# Designing an antibody Fv against a Pseudarthrobacter Hpt domain

A phenylalanine with leucines and a methionine nearby marks a hydrophobic patch on the target, an Hpt domain-containing protein from Pseudarthrobacter. The surrounding site is mostly helical and rich in charged side chains. All structures and binding outcomes here are computed predictions, untested by experiment.

Target (possibly one domain of the protein): MIDGVNPQVIQDLGRELNSPHAALRFLTDFLAMLPQRFTRIQSAVAAQDSEDAMDAVLSLKITAAMTGASETEAGCLALQASIKNEDFAVAQIQTRQLGDIVARLNQAAQPFSRAQGSFGPCAERR

Starting Fv: VH: EVQLVESGGGLVQPGGSLRLSCAASGFTISKRSIHWVRQAPGKGLEWVGAIYPEEGRINYADSVKGRFTISADTSKNTAYLQMNSLRAEDTAVYYCARGFDLLTFGYLHYWGQGTLVTVSS VL: DIQMTQSPSSLSASVGDRVTITCRASQVRINILAWYQQKPGKAPKLLIYAANNLRSGVPSRFSGSGSGTDFTLTISSLQPEDFATYYCQQPIFYVLTFGQGTKVEIK

Computed backbone of the complex, before any changes:
Amino acid sequence: MIDGVNPQVIQDLGRELNSPHAALRFLTDFLAMLPQRFTRIQSAVAAQDSEDAMDAVLSLKITAAMTGASETEAGCLALQASIKNEDFAVAQIQTRQLGDIVARLNQAAQPFSRAQGSFGPCAERR
Amino acid sequence: EVQLVESGGGLVQPGGSLRLSCAASGFTISKRSIHWVRQAPGKGLEWVGAIYPEEGRINYADSVKGRFTISADTSKNTAYLQMNSLRAEDTAVYYCARGFDLLTFGYLHYWGQGTLVTVSS
Amino acid sequence: DIQMTQSPSSLSASVGDRVTITCRASQVRINILAWYQQKPGKAPKLLIYAANNLRSGVPSRFSGSGSGTDFTLTISSLQPEDFATYYCQQPIFYVLTFGQGTKVEIK
Repeated sequence: MIDGVNPQVIQDLGRELNSPHAALRFLTDFLAMLPQRFTRIQSAVAAQDSEDAMDAVLSLKITAAMTGASETEAGCLALQASIKNEDFAVAQIQTRQLGDIVARLNQAAQPFSRAQGSFGPCAERR
Repeated sequence: EVQLVESGGGLVQPGGSLRLSCAASGFTISKRSIHWVRQAPGKGLEWVGAIYPEEGRINYADSVKGRFTISADTSKNTAYLQMNSLRAEDTAVYYCARGFDLLTFGYLHYWGQGTLVTVSS
Repeated sequence: DIQMTQSPSSLSASVGDRVTITCRASQVRINILAWYQQKPGKAPKLLIYAANNLRSGVPSRFSGSGSGTDFTLTISSLQPEDFATYYCQQPIFYVLTFGQGTKVEIK
């Protein structure tokens, strides 16, 4: 159980895929990529690069929705609206708020990540 | 300006080997996913595989698994497709393309011009 | 494995017509789909990402819609330069899958 992830969403994904293992792998990869995806959002918003910022935010929003990370998804939705309006002053504030959400999710995920083992830089699909 | 340039295509006999290169400029490949997509003459697009250098992950389509190897040399900003045990059905134009570095989602924003590989006796 | 089926495989239309191309995924309710345009002898170009987001520089006559397993690309007023083959693509779980393509011919 990871605080900030709705387990029913992962269970539903496993049924849709006819593979609980594939759904668990997707969740594991989502959690492992959180820091990189957030850093990309932060950099793109700071650069006021609307196209890159929108792509970065959608990447996190959609994967958060598929894993049941609804607070992360909601933070991305708010940020998406500000980027669409090119309101980068608001977007920078919302990026900091999203950073707090992501940090809490990363902390809550620590027990799960240790149980699944560490992802190395050269991990191969199994 | 983001640019991808494929090279190394040519004529090869069945059972042979060939290495394709994808030279990137305008971005650092270590931070992005690089994909190989092929298109047989008159046919549709077929994803071949991808490398995610920062994550250290490589994925292949089932049709090429065990025969093709994707690698990257970040010091040369170049990705490679090593093709072994080539078959006639591997005849295609091979494109490299850049995604947004996602393990689970890849929108192929930038494409090279393609390089032709012909597998024939 | 997720399979993508496009319909129709080809069509002919006049300049100014509304053209609709559909893409159906074989399984998995996914709200992520991309559309590409490819002209003969050229590399594909990304038109639409995440089902309904138009890439910068793509004419507004192109739009995408759909969710779950059913997705649509619409060209609201077909232009002569829209003669091309269109592909849907679904990126999920470390693999990418393309539809078989839809060839659009303009009289």

The prefixes H: and L: mark the binder's heavy and light chains, and unprefixed residues belong to the target. Numbering runs sequentially along each chain. Each mutant is built on, and compared with, the best design so far, called the template.

## Mutant 1

This mutant has tyrosine in place of H:Asp101, isoleucine in place of H:Leu102 and tryptophan in place of L:Phe93. The aspartate grazes Met33 and Arg40, the leucine rests on Met33, and the phenylalanine lies against Leu13, Leu17 and Phe26.

Following these changes, the Fv is predicted to bind much less tightly. No reliable pose emerges, so crowding by the larger rings is only a guess.

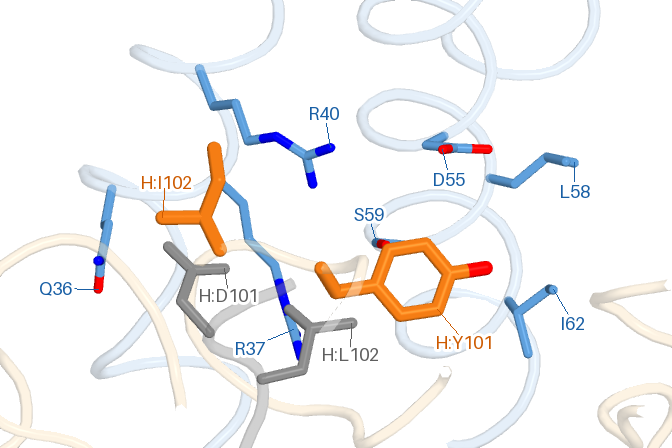
Tyrosine at H:101 and isoleucine at H:102, laid onto the template's pose near Arg37, Arg40 and Asp55, with old side chains gray, new ones orange and target residues blue. Dashes in these pictures mark polar contacts in a single prediction; the text follows the consensus of the predictions, so the two can differ.

## Mutant 2

Here the changes are threonine in place of H:Asp101, glycine in place of L:Phe93 and alanine in place of L:Tyr94. Beside the contacts just described, the tyrosine leans on Arg25 and hydrogen-bonds to Asp29.

The predicted outcome is a large loss, again without a dependable pose. Removing two neighboring rings plausibly strips away much of the light chain's contact surface.

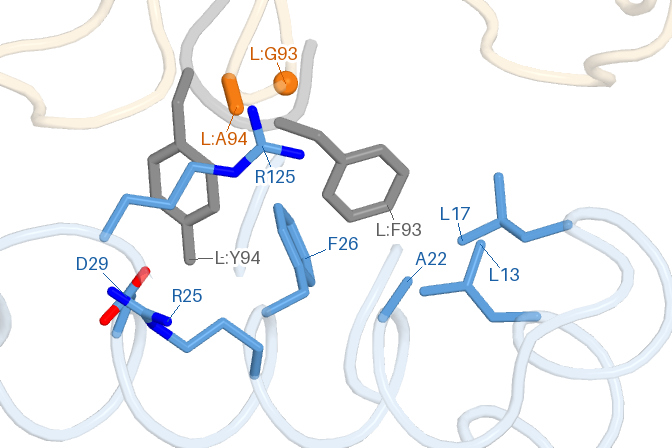
Glycine at L:93 and alanine at L:94, laid onto the template's pose near Leu17, Phe26 and Asp29.

## Mutant 3

Serine in place of H:Thr104 accompanies asparagine in place of L:Phe93. The threonine only brushes Phe26, Arg37 and Thr63, while the phenylalanine covers the hydrophobic patch.

Introducing this pair lowers the predicted affinity. The pose is uncertain, but a polar amide probably suits the patch poorly.

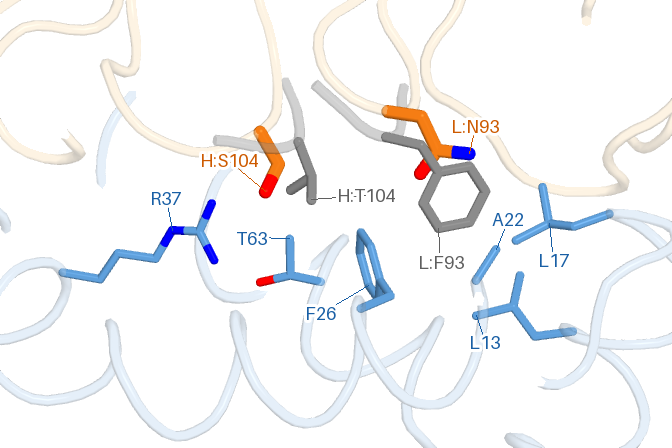
Asparagine at L:93 and serine at H:104, with Leu17, Phe26 and Thr63.

## Mutant 4

The changes are leucine in place of H:Asp101 and methionine in place of L:Ala50. Both old residues make light contact, the alanine with Leu58 and Ile62.

The Fv is now expected to bind less tightly. The methionine settles against Leu58 and Ile62, but the leucine merely skims Asp55 and Ser59, and H:Arg57 loses its salt bridge to Asp29. Added packing, even with new polar contacts elsewhere, apparently fails to compensate.

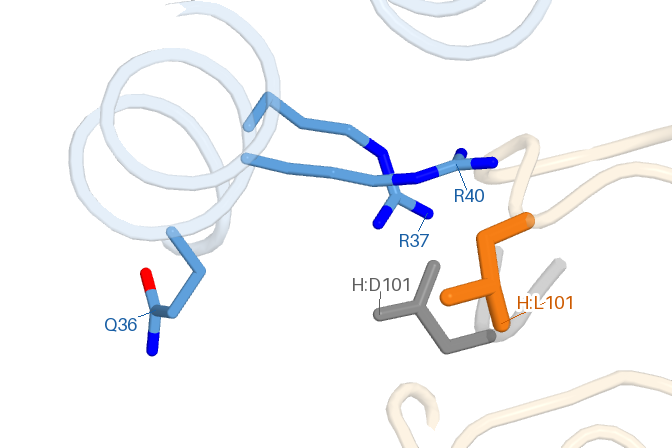
Leucine at H:101, with Gln36, Arg37 and Arg40.

## Mutant 5

This mutant carries aspartate in place of H:Gly56, which has no lasting target contact, and alanine in place of L:Ile32, which rests on Ile62.

The computed outcome is a large gain, and this becomes the template. The alanine still reaches Ile62, L:Ala50 now sits against Leu58, and the aspartate makes no stable contact. A smaller side chain may let the light chain seat better, though the contacts hardly explain so large an effect.

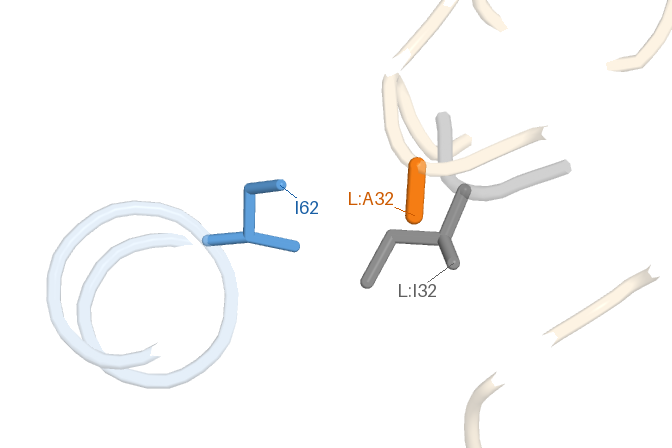
Alanine at L:32, beside Ile62.

## Mutant 6

The changes are aspartate in place of H:Phe100, tyrosine in place of H:Asp101 and asparagine in place of L:Arg55. In the new template, the phenylalanine lies on Arg40 and Asp55, H:Asp101 pairs with Arg37 and hydrogen-bonds to Ser59, and L:Arg55 pairs with Glu51.

Introducing them sharply lowers the predicted affinity. The pose shifts, and although the tyrosine finds Asp55 and Leu58 and new salt bridges form, both old ones vanish. The new aspartate also sits near Asp55, where repulsion is likely.

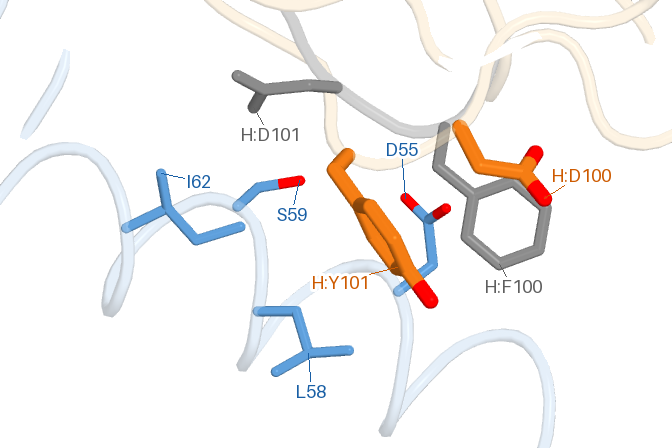
Aspartate at H:100 and tyrosine at H:101 near Asp55, Leu58 and Ser59, with the old binder laid onto the new pose.

## Mutant 7

Tyrosine in place of L:Ser56 comes with glycine in place of L:Tyr94. The serine grazes Glu51, while L:Tyr94 hydrogen-bonds to Asp29 and the backbone of Arg25.

Following these changes, binding is predicted to weaken. Neither new residue holds a contact, and L:Phe93 loses touch with Met66. The missing hydrogen bonds are the likeliest cause.

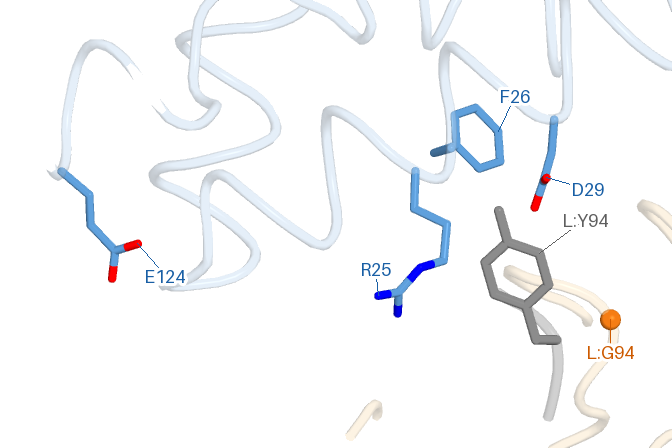
Glycine at L:94, with Arg25, Phe26 and Asp29.

## Mutant 8

Here arginine in place of H:Tyr107 joins leucine in place of L:Phe93. The tyrosine brushes Asp55 and Ile62, and the phenylalanine contacts Leu13, Leu17, Phe26 and Met66.

The predicted outcome is a gain, and both changes enter the template. The arginine forms a salt bridge with Asp55 and hydrogen-bonds to its backbone and to Ser59. The leucine fits against Leu17, Ala22 and Phe26. Charge pairing plausibly helps while the patch stays covered, but the two contributions cannot be separated.

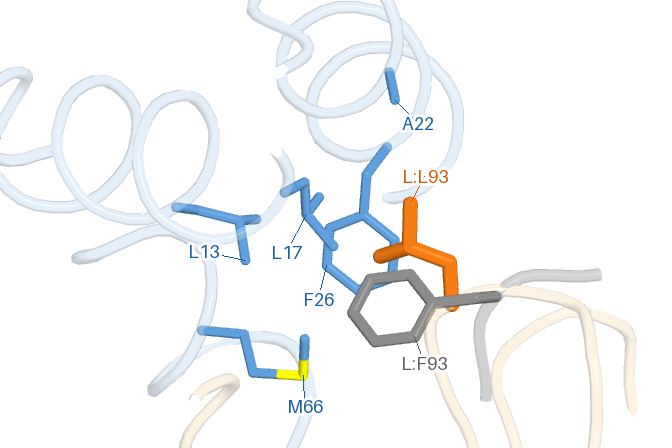
Leucine at L:93, with Leu17, Ala22 and Phe26.

## Mutant 9

The changes are tyrosine in place of H:Arg32, proline in place of H:Thr104 and tyrosine in place of H:Phe105. The arginine pairs with Asp52 but lies near the like-charged Arg40. The threonine hydrogen-bonds to Ser59, and the phenylalanine touches Phe26, Ile62 and Thr63.

Introducing all three raises the predicted affinity, and they are carried forward. H:Tyr32 hydrogen-bonds to Asp52 without bringing a positive charge near Arg40. The proline nestles against Phe26, Thr63 and Met66, while H:Tyr105 lies along Leu58, Ser59 and Ile62 and hydrogen-bonds to Asp55. Tyrosine may suit these spots because it offers both a ring for packing and a hydroxyl for a carboxylate.

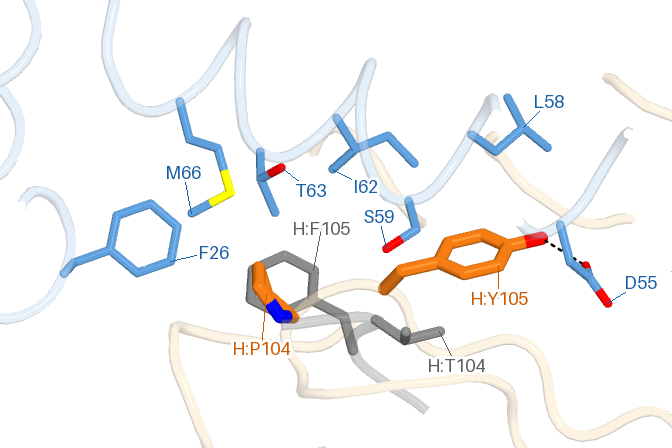
Tyrosine at H:105 and proline at H:104, with Phe26, Asp55, Ile62 and Met66.

## Mutant 10

This mutant has asparagine in place of H:Glu54 and glutamate in place of H:Leu103. The old residues make only glancing contact, with Gln36 and Arg37 respectively.

The Fv is predicted to bind far less tightly. The glutamate forms no salt bridge with Arg37, the asparagine holds no contact, and the pose shifts, parting H:Tyr32 from Asp52. An unpaired charge may be costly here, though the local contacts explain little.

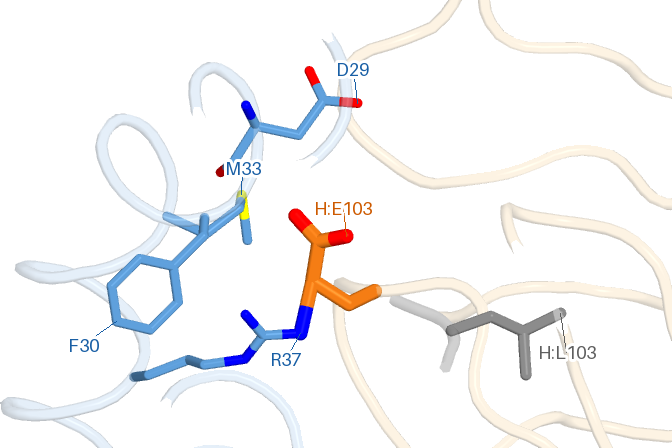
Glutamate at H:103, with Asp29, Met33 and Arg37.

## Mutant 11

Threonine in place of H:Asp101 is combined with phenylalanine in place of H:Tyr105. The aspartate engages Arg37 and Ser59, and the tyrosine hydrogen-bonds to Asp55.

The computed outcome is a large loss. The threonine only grazes Arg40, and the phenylalanine keeps Leu58 and Ile62 but cannot bond to Asp55. The ring's retained packing suggests that the lost polar contacts are what matter.

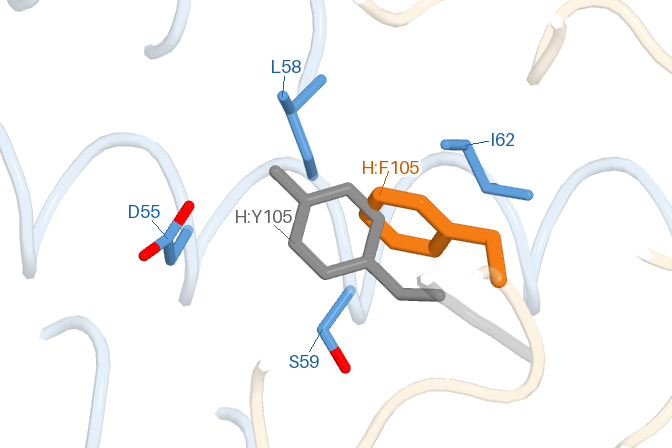
Phenylalanine at H:105, with Asp55, Leu58 and Ile62.

## Mutant 12

The changes are isoleucine in place of both H:Arg107 and H:Tyr110, and valine in place of L:Leu93. The arginine pairs with Asp55, the tyrosine hydrogen-bonds to Glu51, and the leucine rests on Leu17 and Phe26.

Introducing them greatly lowers the predicted affinity and leaves no trustworthy pose. Isoleucine cannot hydrogen-bond to either carboxylate, and valine may be too short for the patch.

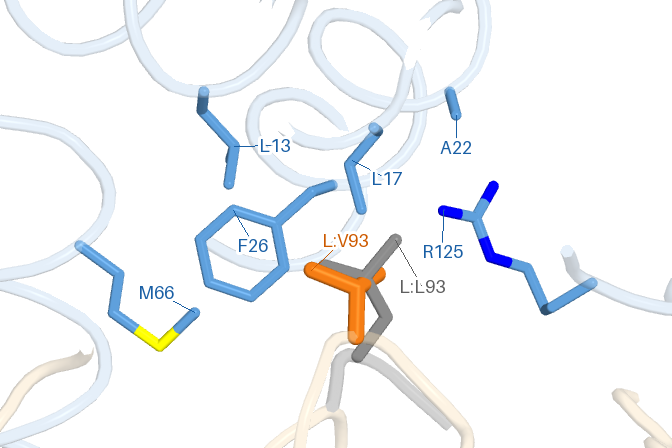
Valine at L:93, with Leu17 and Phe26.

## Mutant 13

Glutamate in place of L:Asn53 accompanies arginine in place of L:Tyr94. The asparagine hydrogen-bonds to Gln80, and the tyrosine to Asp29.

Following these changes, the Fv is expected to bind less tightly. The glutamate keeps Gln80 and adds a salt bridge to Lys84, but the arginine ends up near Arg25 without pairing with Asp29. Repulsion and the lost tyrosine contact probably outweigh the new bridge.

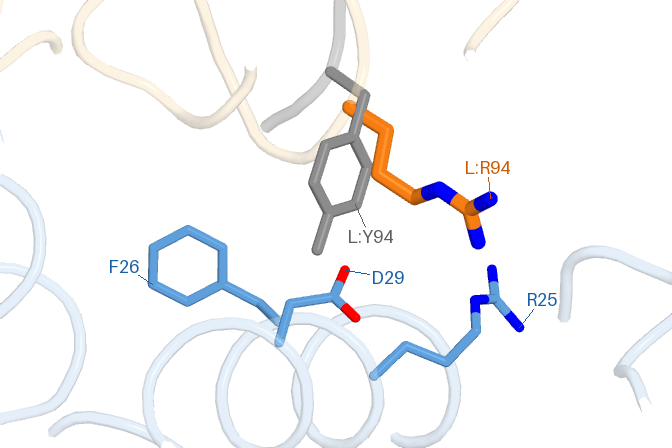
Arginine at L:94, with Arg25 and Asp29.

## Mutant 14

Here the changes are arginine in place of H:Tyr105 and glycine in place of L:Tyr94. These tyrosines lie against and hydrogen-bond to Asp55 and Asp29, respectively.

The predicted outcome is a large loss, with no well-defined pose. Arginine could in principle pair with Asp55, but it is probably a poor substitute for a ring against Leu58 and Ile62, and glycine offers Asp29 no side chain.

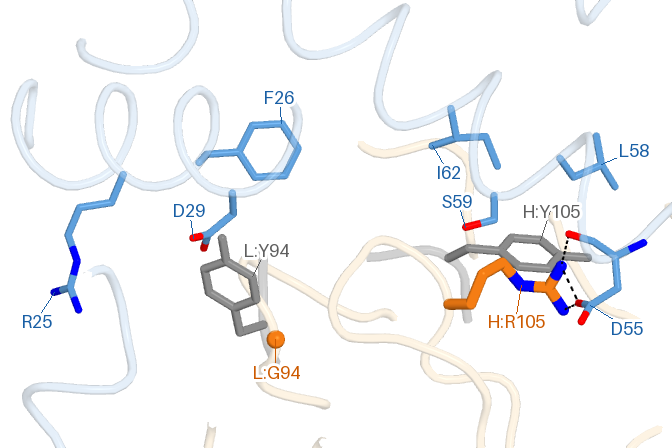
Arginine at H:105 and glycine at L:94, with Asp29, Asp55, Leu58 and Ile62.

## Mutant 15

This mutant has asparagine in place of both H:Phe100 and L:Gln27, and valine in place of L:Ile92. The phenylalanine spans Arg40, Asp52, Asp55 and Ala56, while the light-chain residues skim Glu16 and Leu17, respectively.

Introducing these changes markedly lowers the predicted affinity. The light-chain contacts stay slight, but H:Asn100 makes only faint contact and H:Tyr32 loses Asp52. The missing ring is the likeliest cause.

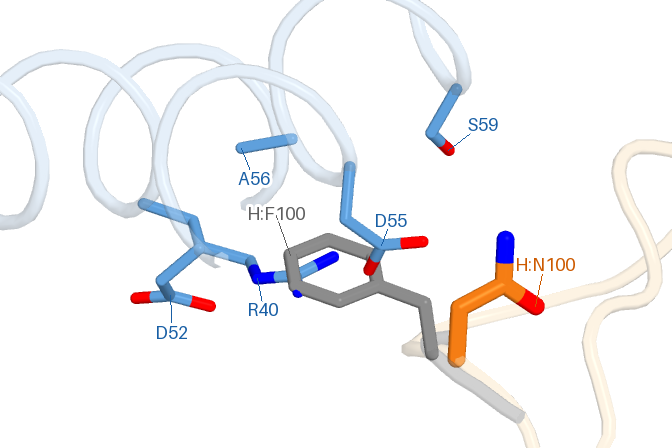
Asparagine at H:100, with Arg40, Asp52, Asp55 and Ala56.

## The final design

The best design is mutant 9, which includes the changes of mutants 5 and 8. Its interface is modelled with confidence, and it is predicted to bind far better than the starting Fv.

Final Fv: VH: EVQLVESGGGLVQPGGSLRLSCAASGFTISKYSIHWVRQAPGKGLEWVGAIYPEEDRINYADSVKGRFTISADTSKNTAYLQMNSLRAEDTAVYYCARGFDLLPYGRLHYWGQGTLVTVSS VL: DIQMTQSPSSLSASVGDRVTITCRASQVRINALAWYQQKPGKAPKLLIYAANNLRSGVPSRFSGSGSGTDFTLTISSLQPEDFATYYCQQPILYVLTFGQGTKVEIK

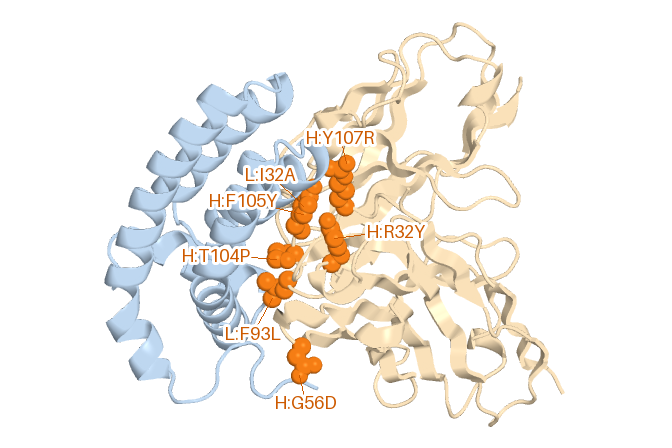
The final complex, with the target pale blue, the binder pale orange and side chains that differ from the start as orange spheres.

## What the target wants

Every mutant combines changes, so these preferences are inferences. The predictions favor nonpolar cover around Phe26, with leucine at L:93 and proline at H:104, and a small residue at L:32 beside Ile62. They favor phenylalanine at H:100, between Arg40 and Asp55, and aspartate at H:101, facing Arg37 and Ser59.

The target's carboxylates appear to want hydrogen-bond donors: tyrosines at L:94 for Asp29, H:32 for Asp52, H:105 for Asp55 and H:110 for Glu51, with arginine at H:107 also pairing with Asp55.

The predictions disfavor removing those rings or polar partners, making L:93 tiny, polar or very bulky, and adding an unpaired charge at H:103. They also disfavor placing like charges together, as with aspartate near Asp55 or arginine near Arg25.